User: The target is a pyridoxamine 5'-phosphate oxidase N-terminal domain-containing protein: MIDFSKFLKENLNGIFTTVENGKPKSRAFQFLFSDGKKVYFCTENNKAVYKQIKENPNVSFCTHKTDFSYVLSISGKATFVNDINLKTRALNEYPMLKEIFKTSDNPVFELFYVDVEEVDTFDFVNGSKKEKI
The starting design is a 63-residue minibinder: LKPITFADAEEVLARAMRELEEAGRPVTAETVRREAYRYEPDYEDAAEFRFFVLTLLYIFFVN

Backbone model:
Amino acid sequence: MIDFSKFLKENLNGIFTTVENGKPKSRAFQFLFSDGKKVYFCTENNKAVYKQIKENPNVSFCTHKTDFSYVLSISGKATFVNDINLKTRALNEYPMLKEIFKTSDNPVFELFYVDVEEVDTFDFVNGSKKEKI
Amino acid sequence: LKPITFADAEEVLARAMRELEEAGRPVTAETVRREAYRYEPDYEDAAEFRFFVLTLLYIFFVN
């Protein structure tokens, strides 16, 4: 089993891909935390990502070590959650989120998780690997 | 002087945002970038500092 939670914690920032009208859309995103199965992110409900996930929950997140020696992608379905404790955790762990949202009950603050269905990895020793969850 | 981490860049950016708000100035990608760049001399590599700061600005301020 690939420990994607550890890799994501060490390589927080990557490219998040959603579907809009059958086409991929990508932008830079930051991993927040994981419980080993669910991988958490946030957005604002006035952004395109929010609408795209609501209409099609299929998403992926790709990150890599700084030197690109190892690349990891997770894929699965996104679900929004209204969990004040997890939102509070996000603001406590991420100073920029605290400055953006101020309080965990900010009505534009949307927390979601990806139920990981597939992990893809690449490195120069083992090549491409795929693991279905 | 020290190397920057993403945790450091996040603290620098959070500070920049607070300072802008306290001064009554707009909080935008550009104003936050300019304010955050004032802390560049605290770090050993300017290009690395800018990469980390711009990465987070792109994530949080670009739609």
Where do they meet?

Expert: The binder's first helix lies against target Y94, P95, M96, E99 and I100, with salt bridges from binder R18 to target E99 and binder E21 to target K102. Its third helix sets I59 against target N13, A28, F29 and Q30, and F60 against target Q30, M96, L97 and I100. All structures and binding outcomes here are computed, not measured.

User: What does E10F/I59Y do to the binder?

Expert: This mutant ranks lower than the start, which remains the running best. Originally, E10 hydrogen-bonds to the backbone of target M96, and I59 rests on the target's strands. The mutant cannot be placed reliably, so its contacts are unknown. Losing the polar side chain or crowding the strands could be responsible.

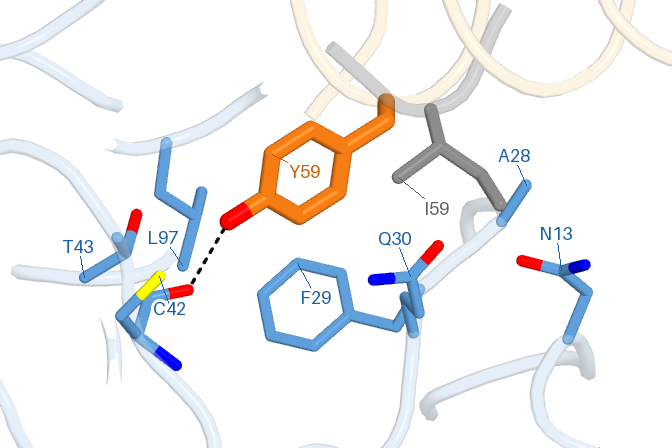
I59Y, with the old side chain gray, the new one orange, and target residues including N13, A28, F29 and Q30 blue. Here and below, any dashes link polar atoms that lie close in one sampled model; the text goes by what most predictions agree on, which may be fewer bonds.

User: How about L56M?

Expert: Predicted affinity is essentially unchanged, so L56 stays. Leucine and methionine both lie against target M96. Elsewhere, binder F6 gains contact with target N11 and L12, and binder E10 hydrogen-bonds to target Q30, while binder E11 leaves target P95.

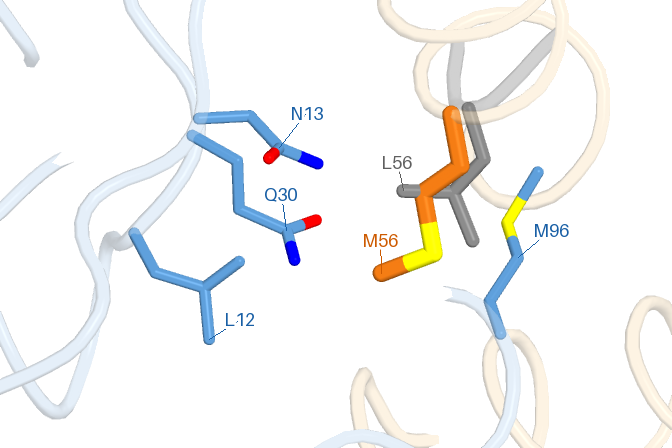
L56M beside target L12, N13, Q30 and M96.

User: And F52K/Y58E?

Expert: It is a better predicted binder and becomes the running best. Position 52 has no stable contact with the target before or after. Y58 rests against target A28, which E58 only grazes, and binder T55 loses target N13. These contacts don't explain the gain, and neither swap can be credited alone.

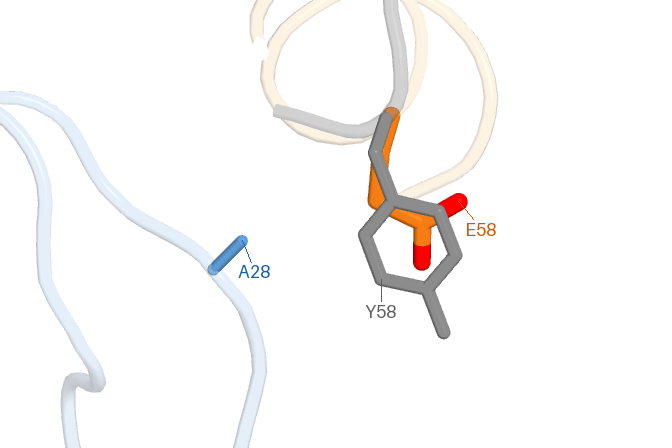
Y58E next to target A28.

User: What happens with E11D/L56I?

Expert: The mutant ranks about level with the running best, and neither swap is kept. The shorter D11 hardly reaches target P95, and I56 trades leucine's packing against target M96 for glancing contacts. Binder A14 and M17 pick up target M96, which may compensate.

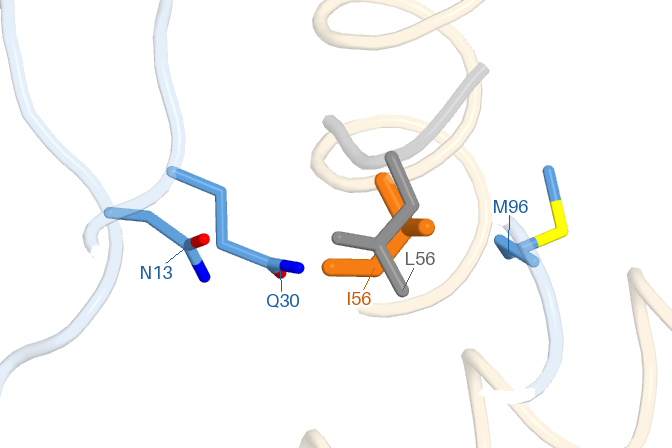
L56I near target N13, Q30 and M96.

User: What about E58S/I59L?

Expert: Predicted affinity is far lower, so the running best stands. E58 only skims target A28, whereas I59 nestles against target N13, A28, F29 and Q30. That makes the loss of isoleucine's shape the likelier cause, but the swaps come together and no dependable binding arrangement emerges.

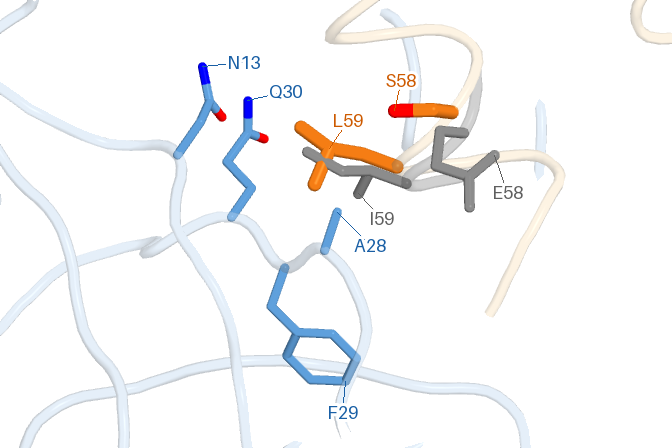
E58S/I59L with target N13, A28, F29 and Q30.

User: What does F60H do?

Expert: It is expected to enhance affinity greatly, and this mutant is the new running best. Histidine keeps phenylalanine's contacts with target M96, L97 and I100, and turns simple packing against target Q30 into a hydrogen bond. Binder E10 loses target Y94. A smaller ring with polar nitrogens plausibly suits a spot where hydrophobic side chains meet a glutamine.

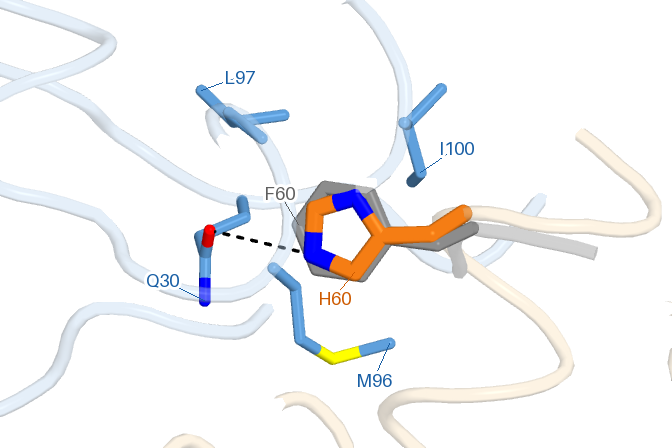
F60H among target Q30, M96, L97 and I100.

User: How does A14M/M17F fare?

Expert: It ranks lower and is dropped. M14 reaches beyond alanine's partner, target P95, to M96 and E99, while position 17 exchanges target M96 for I100. However, binder E10 and E11 lose target P95, and binder L56 loses target M96. The added bulk may push neighbouring side chains off the surface.

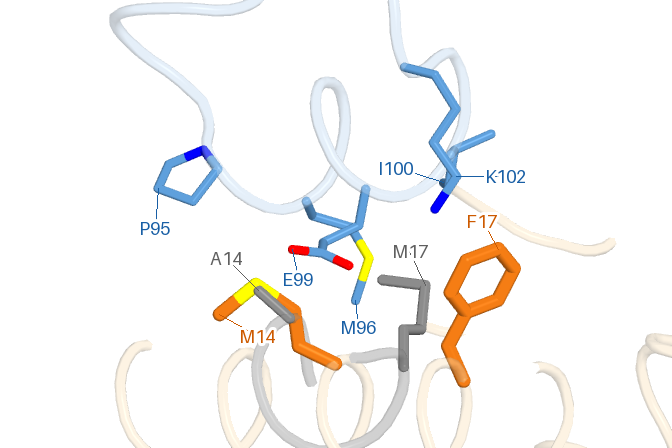
A14M/M17F facing target P95, M96, E99, I100 and K102.

User: And L13S/V62G?

Expert: Predicted affinity is higher, so both swaps join the running best. Binder S13 still touches target M96, as leucine does. V62 only brushes target K47, but G62 hydrogen-bonds to it through its backbone, perhaps helped by glycine's flexibility. Binder A14 gains target M96 and binder T55 regains target N13, though binder N63 loses its hold on target R27 and A28. Either swap could supply the benefit.

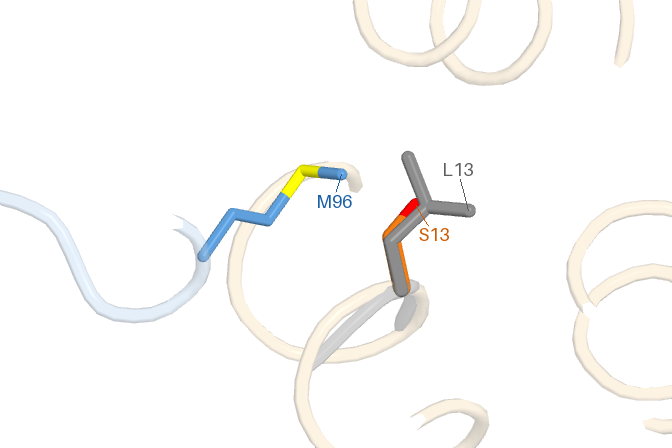
L13S beside target M96.

User: What if H60F/G62V restores those two original residues?

Expert: That gives a far poorer predicted binder, and the running best is unchanged. In the running best, the backbones of both H60 and G62 hydrogen-bond to target K47. Both bonds disappear, although F60 still lies against target M96, L97 and I100 and also meets Q30.

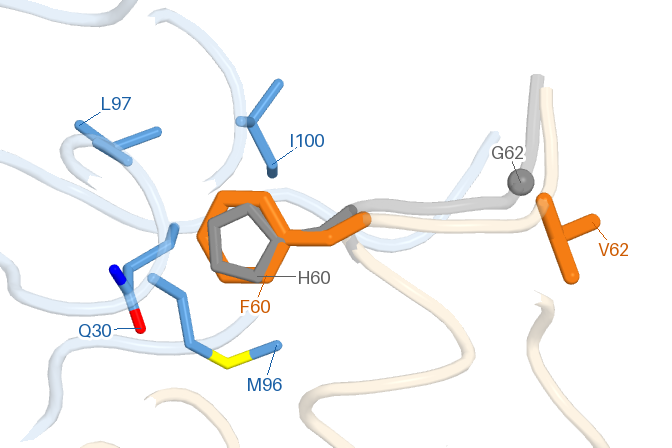
H60F/G62V, shown with target Q30, M96, L97 and I100.

User: And H60F alone?

Expert: It also ranks far lower, so H60 stays. Even with G62 present, position 60 loses its backbone bond to target K47 while keeping its hydrophobic contacts. This isolates the preference for histidine over phenylalanine. Since the lost bond comes from the backbone, the side chain may act partly by setting how the helix end sits.

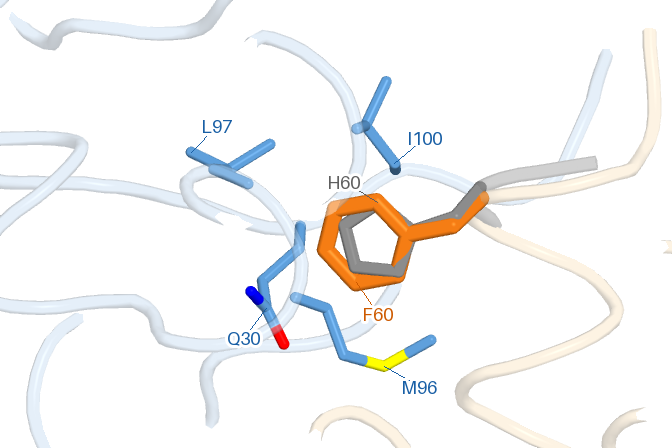
H60F amid target Q30, M96, L97 and I100.

User: What comes of L56F/H60Y?

Expert: The pair is expected to reduce affinity sharply and is not kept. Y60 retains histidine's packing and the bond to target K47, and also hydrogen-bonds to target Q30. F56 loses leucine's contact with target M96, and binder E11 leaves target P95. Either larger ring may fit badly, and the hydrogen bonds at position 60 are evidently not enough.

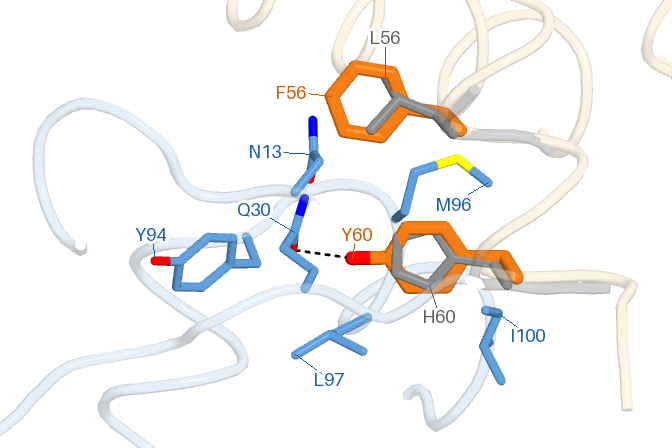
L56F/H60Y with target N13, Q30, Y94, M96, L97 and I100.

User: How does A14L compare?

Expert: Predicted affinity is lower, so alanine remains. Leucine keeps target P95 and M96 and adds E99, but binder E10 loses its hydrogen bond to the target M96 backbone. Binder E11 and M17 also lose target P95 and M96, respectively. Together with the A14M-containing mutant, this suggests that a small residue here lets the helix sit close.

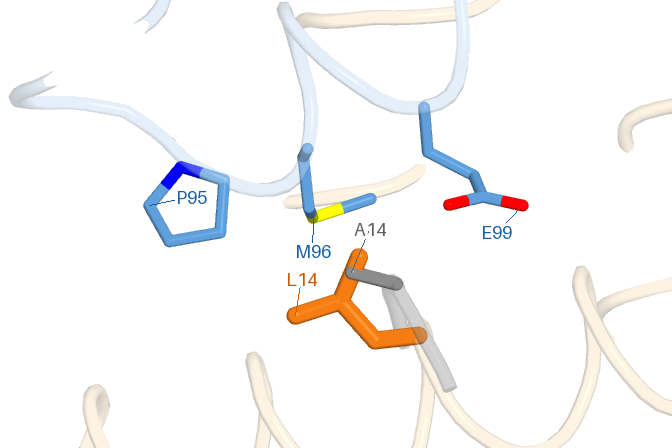
A14L opposite target P95, M96 and E99.

User: What about E21D/E58R?

Expert: It ranks about the same, leaving the running best as it is. D21, like glutamate, forms a salt bridge with target K102 while lying near the like charge of target E99. Position 58 only grazes target A28 with either charge, which may explain why the reversal is tolerated.

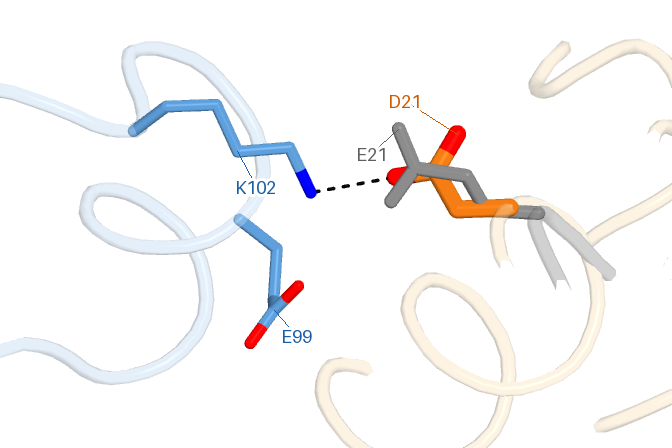
E21D near target E99 and K102.

User: And S13L/I59L?

Expert: This is a much poorer predicted binder, and it is set aside. Binder position 13 touches target M96 either way. L59 keeps target N13, A28 and F29 but loses Q30. Binder A14 and M17 also leave target M96, and binder T55 leaves target N13. Both mutants containing I59L fare very poorly, suggesting that isoleucine's branching matters, though neither isolates it.

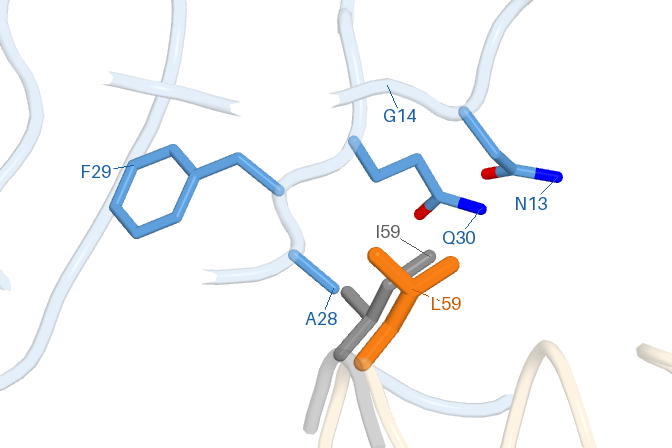
I59L against target N13, G14, A28, F29 and Q30.

User: What is the effect of E10Q/R18E?

Expert: The mutant ranks lower and is not carried forward. Q10 preserves glutamate's contacts and adds a hydrogen bond to target Q30. E18 replaces arginine's salt bridge to target E99 with two negative charges close together, and binder M17 loses target M96. Repulsion is the likelier cause, although the swaps are not separated.

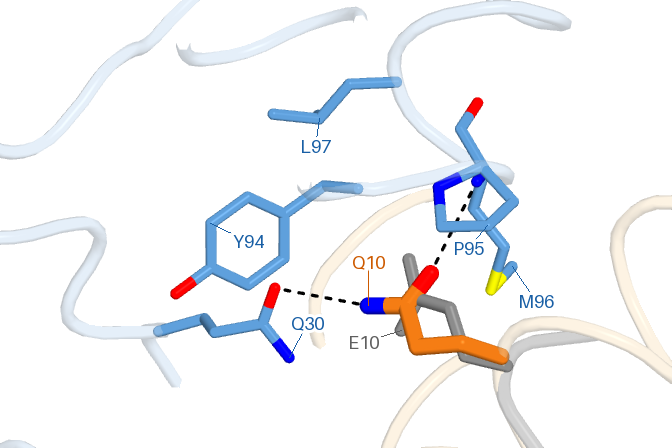
E10Q alongside target Q30, Y94, P95, M96 and L97.

User: How does S13K/N63H do?

Expert: Its predicted affinity is far lower, so neither swap is kept. Beforehand, binder S13 sits against target M96, and binder N63 lightly touches target R27, K47 and V49. The mutant's placement is too uncertain to yield contacts. A long, charged lysine beside that methionine may be unfavorable, but this is conjecture.

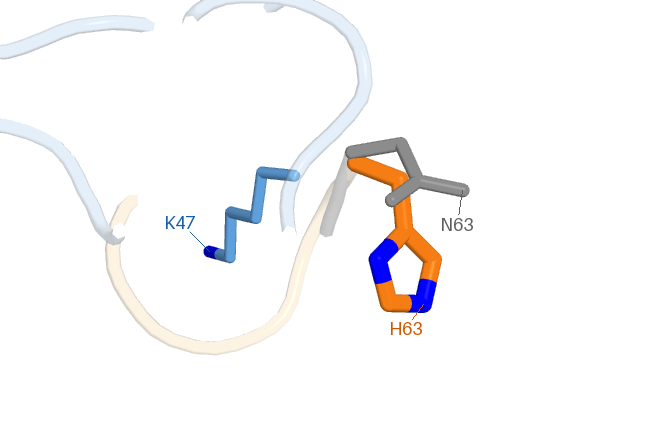
N63H near target K47, with the mutant laid onto the earlier design's pose.

User: Which design is best overall?

Expert: The one carrying L13S/F52K/Y58E/F60H/V62G ranks far higher than the start and has a confidently predicted interface. Its sequence is: LKPITFADAEEVSARAMRELEEAGRPVTAETVRREAYRYEPDYEDAAEFRFKVLTLLEIHFGN

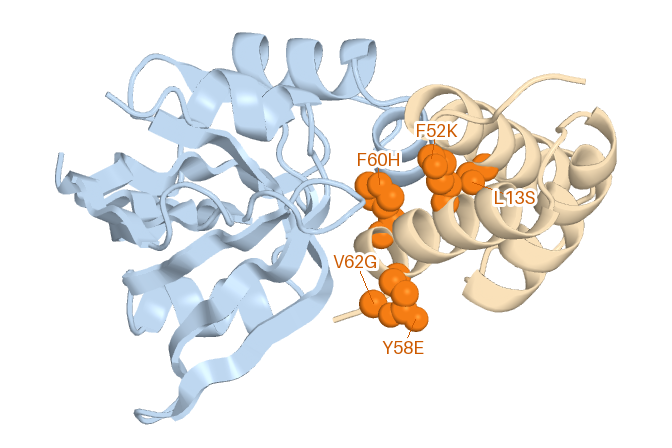
The whole final complex, with the target pale blue, the binder pale orange and the side chains that differ from the start as orange spheres.

User: What does this target want from a binder?

Expert: The predictions favor two helices fitted closely around target M96. On the binder's third helix, the clearest preference is histidine over phenylalanine at 60, against target M96, L97 and I100. Isoleucine appears to suit 59, on the target's strands, and leucine or methionine serves at 56. Serine at binder position 13 and glycine at 62 are favored as a pair, with the backbones of 60 and 62 bonding to target K47. Binder positions 52 and 58 make little contact and accept charged residues.

On the first helix, the predictions favor a hydrogen-bonding side chain at 10 for the target M96 backbone, a small alanine at 14, and probably methionine at 17. Charges appear best matched with arginine at 18 facing target E99 and an acid at 21 facing target K102.

They argue against bulk at binder position 14 and phenylalanine at 60. Less certainly, because these swaps come in pairs, they also disfavor lysine at 13, an acid at 18, leucine or tyrosine at 59, and large aromatic rings at 56 and 60 together.